Minibinder variants against a prolyl 4-hydroxylase domain protein

The target is the prolyl 4-hydroxylase alpha subunit Fe(2+) 2OG dioxygenase domain-containing protein from Gammaproteobacteria.

Target sequence: MSVVIAGERICVIDDGITDEEHTKILKLLTGSLWRYGWPYPYSPLDRPCWHSFIAGTRRDELEDCELELRARPDWAFLADIWARIKAVHLPSAKLLGVYANGQTSSQDGPIHHDNTVELPGKTVMLFCSEYWATCWGGELVFYDTAKENIMLSVQPKPKRVVVFNGEVPHGARAPAANCNRLRMSIAFKTLIRE

Starting binder sequence: MKEKAYKRLEAAKEIIEKVEMDEEDREALRMMRQHAKEQVEEAIENGEDTEEVKNELFSQILRFVRQFALMNGLIPAYVLINRAIKKV

A model of the two together, with the target as the first chain:
């Protein structure tokens, strides 16, 4: 694990997961766990991307889902990854949810922020595609508060981890049209203070 | 119980309109809430306001909000809606 870019609000960690951990993730994500979008009639603004929920399904509670994650027979090793990152970057955080995203060309994430000053937290993003060429784009882009200027653009390099303050505006750009791979990521969403 | 479900839908509406978010995300949450409301109304029209139906409608509201919020990183909206619904 090596820190490539570090700041008060955004930390980029190359080799943030091991080759063994990456192989385990790929085995699960090449299986049949993906769901596509939000089908009609739920929303004409549906976001047609692939997703898979991993943890954080407690119905009416804002509970830390680390124990739920650790109890997963297939995904339990993600709890060790989480614990390792939490200890350094967000030791008091409650883990609200864990899920995978899959994006192909034209499937941009909107520019948004995950948390507010009143409900602070950090987001941990694992990039876990098998291979990623620089020319395929798909960057995680961070913006200023006004969402007008790019502050940092982070390539979705396999095994890279990004830990960032949830109030920082960001968007995951779609892969370029010539990309023949799924842009795969796992997100950990948190709350530091209720 | 249709009164509790309606109170929860109204609490969610208030939070959806107050929380800072992009208008595209807000419209998506509005539509998910509207869908949940329509399911409540359909159940009432069909005479299905038993305790089992009420529990299912509550679960549907939370499932829609949680699924969308998790998929789209709308953590303040989820937290505040969940708190408001829980108080009802």
């Amino acid at each position: 694990m090596s820190v490539v870019i570090a700041g008060e609000r955004i930390c980029v960690i190359d080799d943030g997961i091991t080759d063994e951990e990456h192989t385990k993730i790929l085995k699960l994500l090449t299986g049949s766990l993906w769901r596509y979008g939000w089908p009609y009639p739920y929303s004409p603004l549906d976001r047609p991307c692939w997703h898979s929920f991993i943890a954080g399904t407690r119905r009416d509670e804002l509970e830390d889902c680390e124990l739920e994650l650790r109890a997963r027979p297939d995904w339990a090793f993600l709890a060790d990854i989480w614990a390792r990152i939490k200890a350094v970057h967000l030791p008091s955080a409650k883990l609200l949810g864990v899920y995978a995203n899959g994006q192909t060309s034209s499937q941009d994430g909107p520019i948004h922020h995950d948390n507010t000053v009143e409900l602070p937290g950090k987001t941990v993003m694992l990039f876990c595609s098998e291979y990623w060429a620089t020319c395929w784009g798909g960057e995680l882009v961070f913006y200023d508060t006004a969402k007008e200027n790019i502050m940092l653009s982070v390539q979705p390099k396999p095994k890279r981890v990004v830990v960032f303050n949830g109030e920082v505006p960001h968007g995951a750009r779609a892969p370029a049209a010539n990309c023949n791979r799924l842009r795969m990521s796992i997100a950990f969403k948190t709350l530091i203070r209720e | 119980m249709k009164e509790k479900a309606y109170k929860r839908l109204e609490a969610a509406k208030e939070i959806i309109e107050k929380v800072e978010m992009d208008e595209e995300d807000r419209e998506a949450l509005r539509m998910m809430r509207q869908h949940a409301k329509e399911q409540v109304e359909e159940a009432i029209e069909n005479g299905e306001d038993t305790e089992e139906v009420k529990n299912e409608l509550f679960s549907q509201i939370l499932r829609f909000v949680r699924q969308f919020a998790l998929m789209n990183g709308l953590i303040p909206a989820y937290v505040l809606i969940n708190r408001a619904i829980k108080k009802v």

All structures and binding effects here are predictions from computer-modelled interfaces, not measurements.

1. Should a variant with E24→Y, M31→H, L70→R and L74→A be a priority to make? In the starting binder, M31 rests on target P44, while L70 lies against target G97 and makes a backbone hydrogen bond to target Y99. E24 only grazes target L45 and R47, as L74 does target D114. Result: No, predicted binding falls, and the start remains the working design. The variant has no reliable placement on the target. Arginine may be hard to accommodate at position 70, but any of the mutations could be responsible.

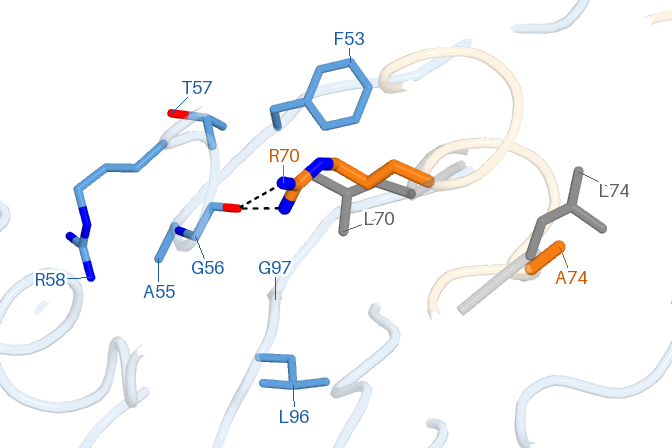
Binder L70→R and L74→A near target F53, L96 and G97, with old side chains gray, new ones orange and target residues blue. Dashes in these pictures mark polar contacts in a single prediction; the text counts only contacts that most of the models share.

2. Does M71→Q damage binding to the target? The methionine, in binder helix 3, packs against target W38 and H51. Result: It does; modelled binding suffers, so M71 stays. The new contacts are too uncertain to read. Glutamine is about as long as methionine, but its polar amide is probably a poorer partner for these rings.

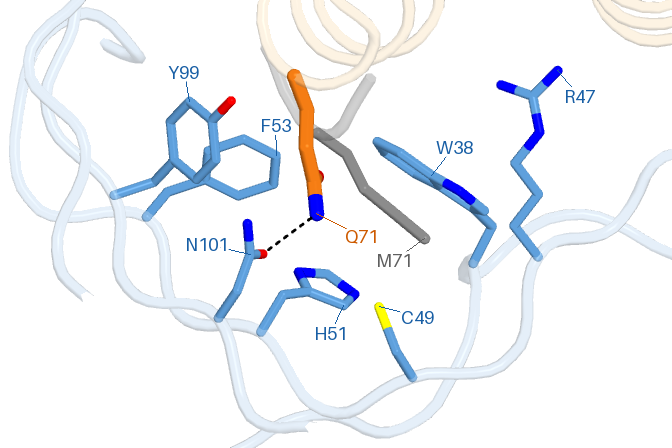
Binder M71→Q among target W38, H51, F53 and Y99.

3. Does combining D25→Y, S59→E, V79→M and K86→Y sacrifice binding strength? Binder D25 forms a salt bridge with target R47, and V79 sits against target L62 and L119. S59 has no consistent partner, and K86 just brushes target D60. Result: Yes, predicted strength is lost, and the set is dropped. No dependable bound arrangement emerges. Methionine might crowd the target's leucines, though its effect cannot be separated from the rest.

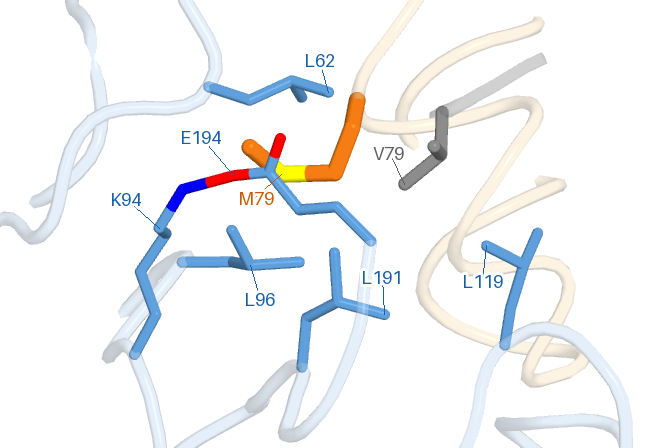
Binder V79→M, overlaid on the working design's pose, near target L62 and L119.

4. Does the variant with M32→L and N72→Q weaken or strengthen the association? Binder M32, in helix 2, touches target W38, while N72, in helix 3, lies against target R47 and hydrogen-bonds to it. Result: It weakens the predicted association and is set aside. The model cannot place this binder with confidence. Both mutations are conservative, but a branched leucine or a longer amide could still spoil a close fit.

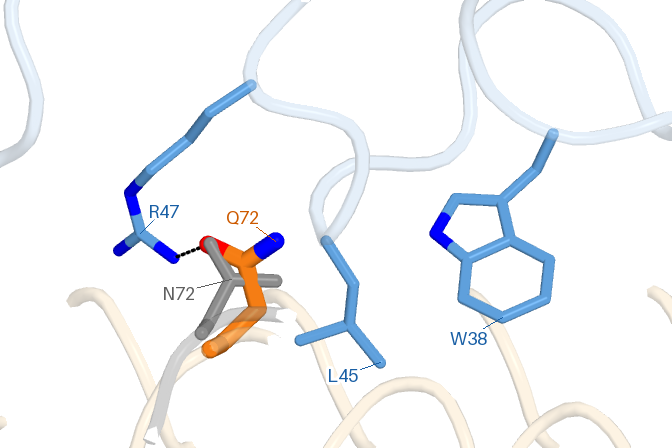
Binder N72→Q beside target W38, L45 and R47.

5. Should the combination of D25→S, R66→K, L70→M and M71→Q be prioritized? Binder D25 pairs with target R47, and R66 leans on target R59 and hydrogen-bonds to its backbone. L70 meets target G97 and Y99, and M71 meets target W38 and H51. Result: Yes, predicted binding rises greatly, and this becomes the working design. S25 gives up the salt bridge and only skims target L45, while K66 hydrogen-bonds to the backbone of target G56 and L96. M70 packs against target F53, G97 and Y99, with backbone hydrogen bonds to Y99 and K189. Q71 touches target W38, H51 and Y99 and hydrogen-bonds to N101. Since M71→Q alone was unfavorable, the gain probably comes from the other mutations, perhaps through the new backbone bonds.

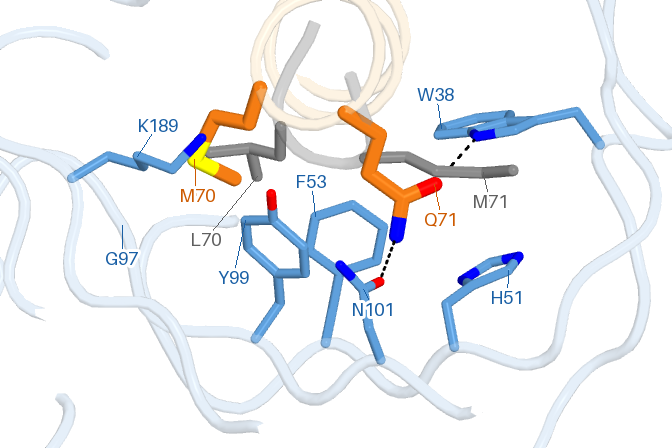
Binder M71→Q and L70→M with target W38, H51, F53, Y99 and K189.

6. Does Q71→M damage binding in this setting? It removes the binder's hydrogen bond to target N101, from a side chain that also touches target W38, H51 and Y99. Result: It doesn't; predicted binding improves, and M71 joins the working design. Methionine keeps those ring contacts and adds target F53. In agreement with variant 2, nonpolar packing seems worth more in this aromatic pocket than the hydrogen bond.

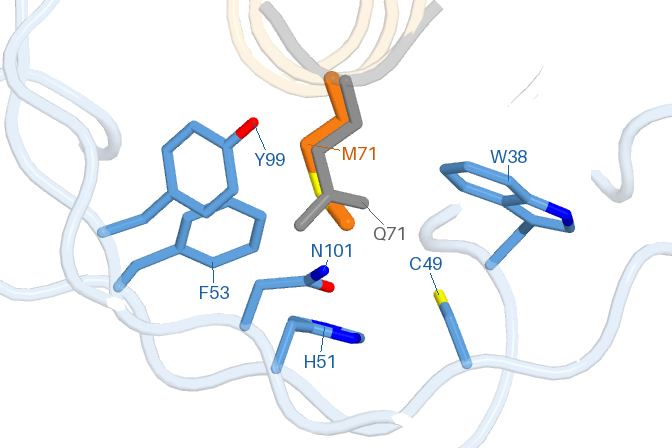
Binder Q71→M among target W38, H51, F53, Y99 and N101.

7. Does I75→R sacrifice binding strength? The isoleucine, in binder helix 4, rests against target D114 and K189. Result: Yes, a great deal of predicted strength is lost, and I75 stays. There is no trustworthy pose to inspect. Although a nearby aspartate might seem to invite arginine, the long, charged side chain may lack room or be repelled by target K189.

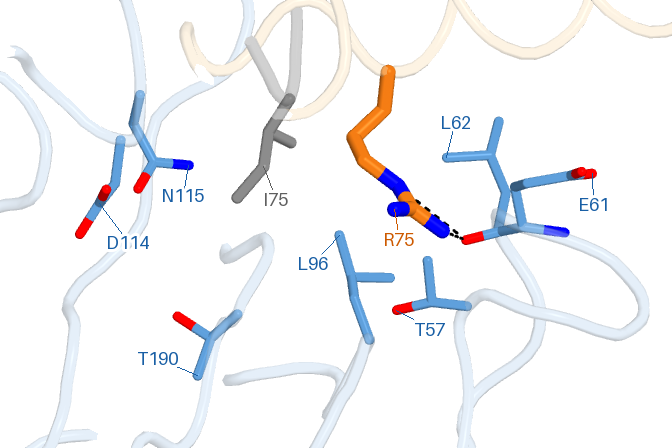
Binder I75→R near target L62, L96, D114 and N115.

8. Does M71→K weaken or strengthen the association? Binder M71 currently nestles among target W38, H51, F53 and Y99. Result: It sharply weakens the computed association and is not kept. Of those partners, lysine retains only Y99, and binder L62 and R63 lose their packing on the target loop carrying R59 and D60. The likely cause is the cost of burying a charge in a largely nonpolar pocket.

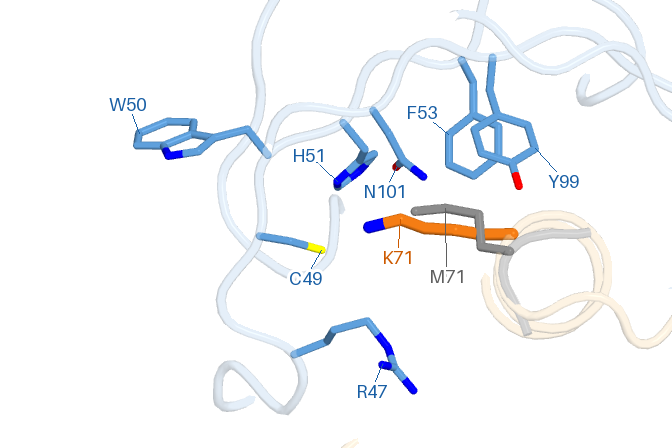
Binder M71→K with target H51, F53 and Y99.

9. Should F64→N be prioritized? In the working design, this helix 3 phenylalanine lies against target Y40. Result: There is no particular reason to; predicted binding is about the same, and F64 stays. Asparagine makes only glancing contact with target W38, and binder F68 loses touch with target L45. The ring at position 64 appears to contribute little.

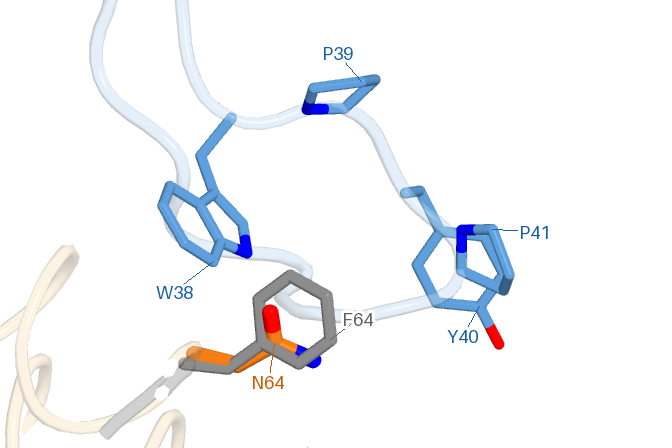
Binder F64→N beside target W38, P39, Y40 and P41.

10. Do M70→L and N82→Y together damage binding? Binder M70 touches target G97 and K189, with a backbone hydrogen bond to the latter. N82, in helix 4, touches target L62 and hydrogen-bonds to the backbone of target D60. Result: They don't; modelled binding improves, and both enter the working design. L70 keeps the backbone bond and packs against target F53, L96 and K189. Y82 trades its predecessor's hydrogen bond for packing across target D60, E61 and L62, and binder I75 gains contact with target L96. Better packing at either mutated site could explain the gain.

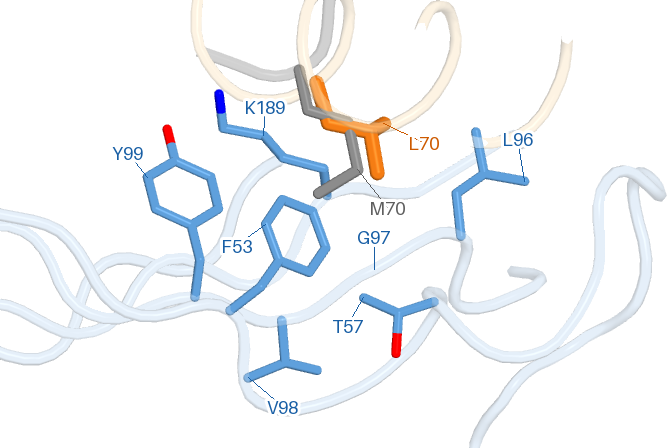
Binder M70→L among target F53, L96, G97 and K189.

11. Does R83→E sacrifice binding strength? This helix 4 arginine sits close to another positive charge, target R193. Result: No, predicted strength is roughly preserved, but without a gain the working design keeps R83. Glutamate forms a salt bridge with target R193, and binder F64 picks up target W38. Water may screen these charges enough that turning repulsion into attraction matters little.

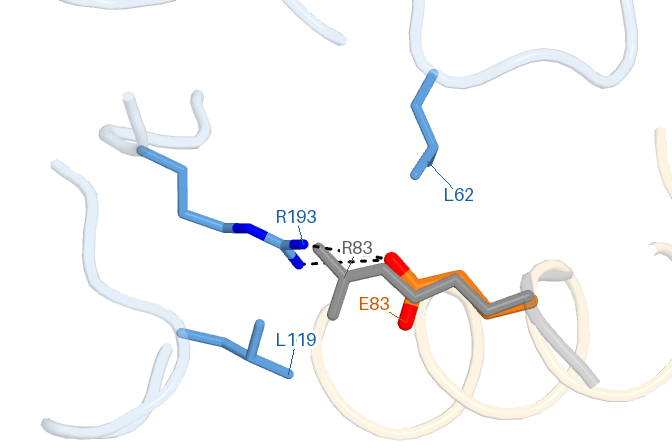
Binder R83→E near target L62, L119 and R193.

12. Does the variant with H35→T and G73→H weaken or strengthen the association? Binder H35 rests on target P41 and Y42. G73, in the loop between helices 3 and 4, lightly brushes target H112, H113 and D114. Result: It weakens the predicted association, and neither mutation is kept. T35 finds no lasting partner, while H73 packs against target H112 and hydrogen-bonds to it. Binder L70 and N72 lose their hydrogen bonds to target K189 and R47, respectively. Replacing glycine may disturb its neighbors, though the lost H35 packing could also contribute.

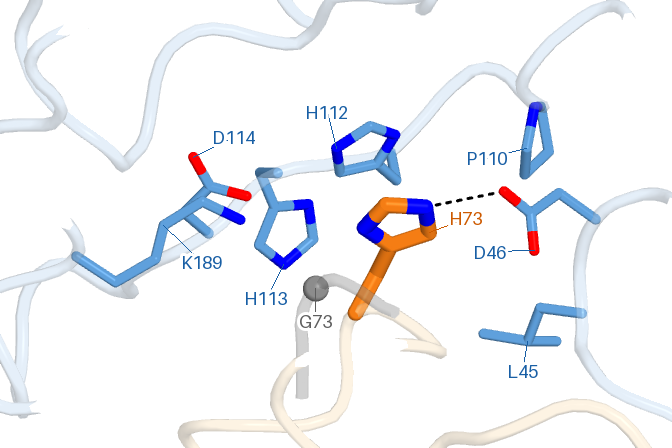
Binder G73→H beside target H112, H113 and D114.

13. Should a variant carrying F64→I, L70→V, M71→V and G73→E be prioritized? Binder F64 now touches target Y42, and L70 meets target F53, L96 and K189. M71 fills the aromatic pocket, and G73 skims target H112 to D114. Result: No, predicted binding falls steeply, and the working design stands. The bound position is unresolved. Valines may be too short for positions 70 and 71, and they favor helices less, but no single mutation can be blamed.

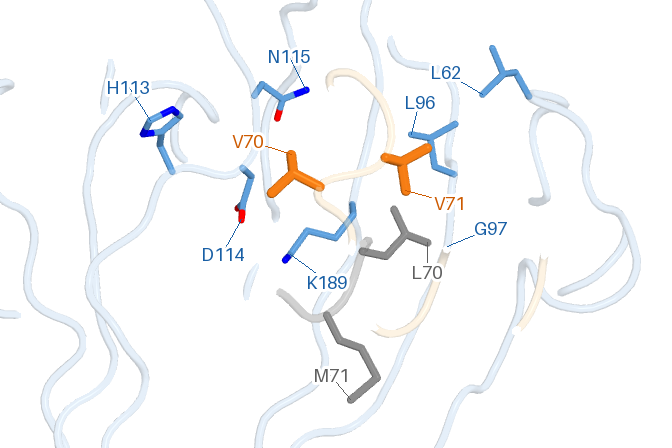
Binder M71→V and L70→V, overlaid on the working design's pose, with target L96, G97 and K189.

14. Does P76→A damage binding? The proline, early in binder helix 4, sits against target N115 and T116. Result: It doesn't; computed binding is essentially stable, and P76 is retained. Alanine only grazes target D114, T116 and L119. Binder I75 gains a backbone-to-backbone hydrogen bond with target D114, while binder H35 loses target Y42. These changes may offset one another, or each may be minor.

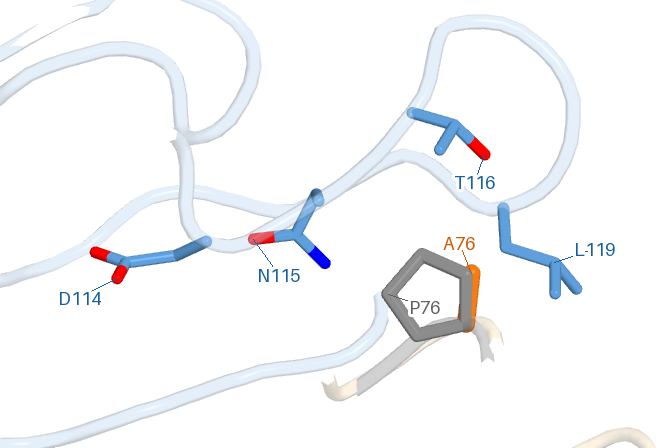
Binder P76→A near target D114, N115, T116 and L119.

15. Does pairing R63→Y with M71→N sacrifice binding strength? Binder R63 has only faint contact with target T57, R59 and D60, whereas M71 packs among target W38, H51, F53 and Y99. Result: Yes, the predicted loss is large, and the pair is dropped. Y63 settles against target T57 and R59, and binder E56 gains a salt bridge to target R59, but N71 reaches only target W38. Binder H35, Q67 and F68 also lose contacts. Given variants 2, 6 and 8, the short, polar residue at 71 is the likelier cause, though it is not tested alone.

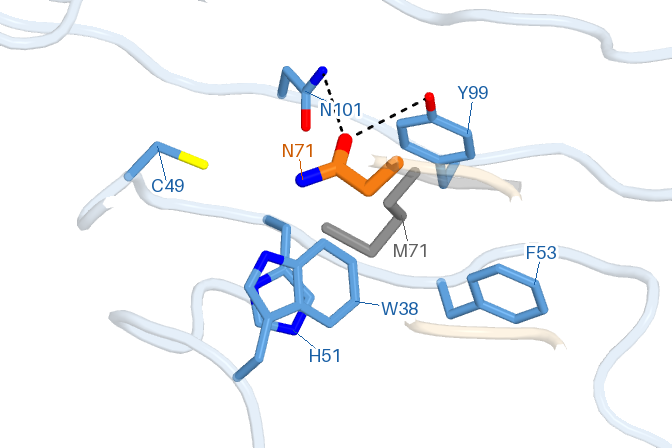
Binder M71→N among target W38, H51, F53 and Y99.

16. Does P76→S weaken or strengthen the association? The binder proline being replaced again contacts target N115 and T116. Result: It does neither appreciably in the prediction, so P76 stays. Serine hydrogen-bonds to the side chain and backbone of target T116 and packs against target T116 and L119. Binder I75 again gains its backbone bond to target D114. The new bonds may merely replace ones these groups would make with water.

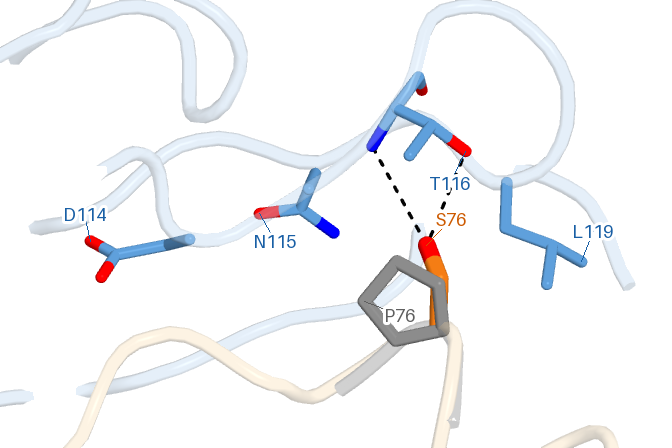
Binder P76→S near target D114, N115, T116 and L119.

17. Should M31→H with M32→A be prioritized? In binder helix 2, M31 rests on target P44, while M32 now scarcely reaches target W38 and Y42. Result: There is no particular reason to; expected binding hardly changes, and both methionines remain. H31 keeps the contact with target P44 and hydrogen-bonds to the backbone of target P41, and A32 just brushes target Y42. This part of the interface seems tolerant of changes in size and polarity.

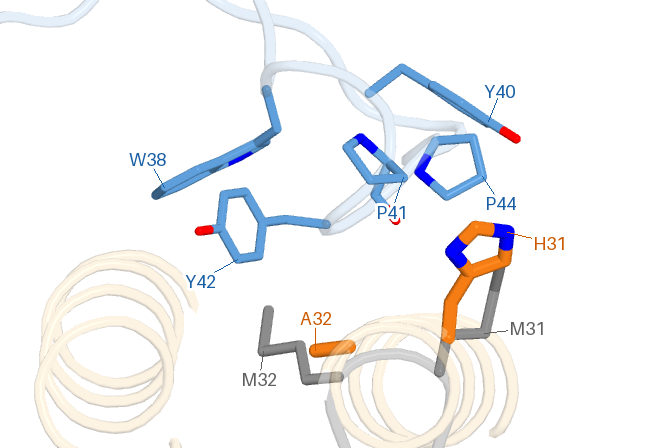
Binder M31→H and M32→A beside target W38, P41, Y42 and P44.

18. Do A28→Q and Y82→R damage binding? Binder A28 lightly touches target Y42 and L45, and Y82 lies across target D60, E61 and L62. Result: They don't; predicted binding holds about level, and the working design is unchanged. Q28 hydrogen-bonds to the backbone of target L45. R82 bonds to the backbone of target D60 and still packs against target L62. Arginine's long side chain may stand in for tyrosine, unless Q28 is masking a loss.

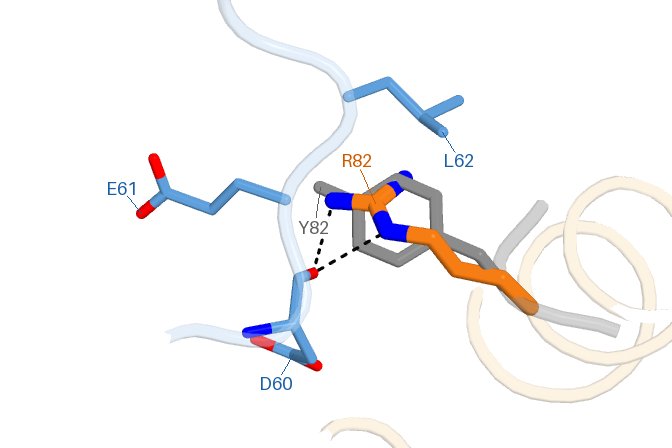
Binder Y82→R with target D60, E61 and L62.

The best design overall is variant 10, which is predicted to bind far better than the start. It differs from the start by D25→S, R66→K and N82→Y, since positions 70 and 71 have returned to leucine and methionine.

Final binder sequence: MKEKAYKRLEAAKEIIEKVEMDEESREALRMMRQHAKEQVEEAIENGEDTEEVKNELFSQILRFVKQFALMNGLIPAYVLIYRAIKKV

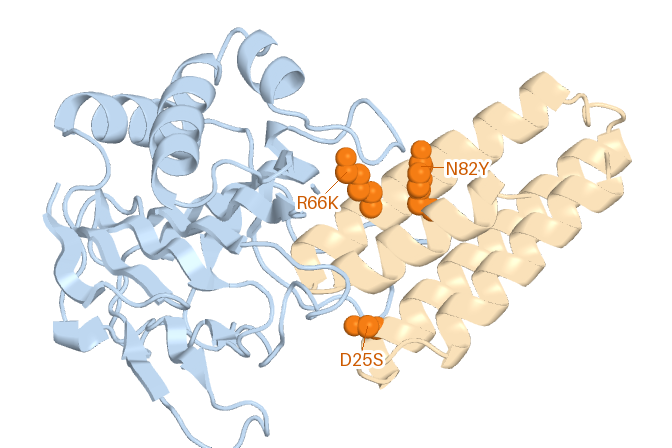
The whole final complex, with the target pale blue, the binder pale orange and the side chains that differ from the start as orange spheres.

The predictions favor an interface carried by binder helices 3 and 4. The clearest preference is for methionine at 71, long, flexible and nonpolar, among target W38, H51, F53 and Y99. Beside it, leucine or methionine at 70 suits the surface around target F53 and K189, and isoleucine at 75 packs against target L96 and D114. The favored design also has lysine at 66, bonding to the backbone of target G56 and L96, serine at 25, and a large side chain at 82 against target L62. Those choices arrive alongside other mutations, so their individual worth is uncertain.

The predictions argue against polar or charged residues at binder position 71 and arginine at 75. With less certainty, because the mutations come in groups, they discourage arginine at 70, valines at 70 and 71, and replacing G73 or N72. Binder positions 64, 76 and 83 tolerate the single mutations tried, as 31 and 32 tolerate histidine and alanine together. Extra hydrogen bonds or a salt bridge at these tolerant sites bring no clear predicted gain, so preserving the nonpolar packing at 70, 71 and 75 comes first.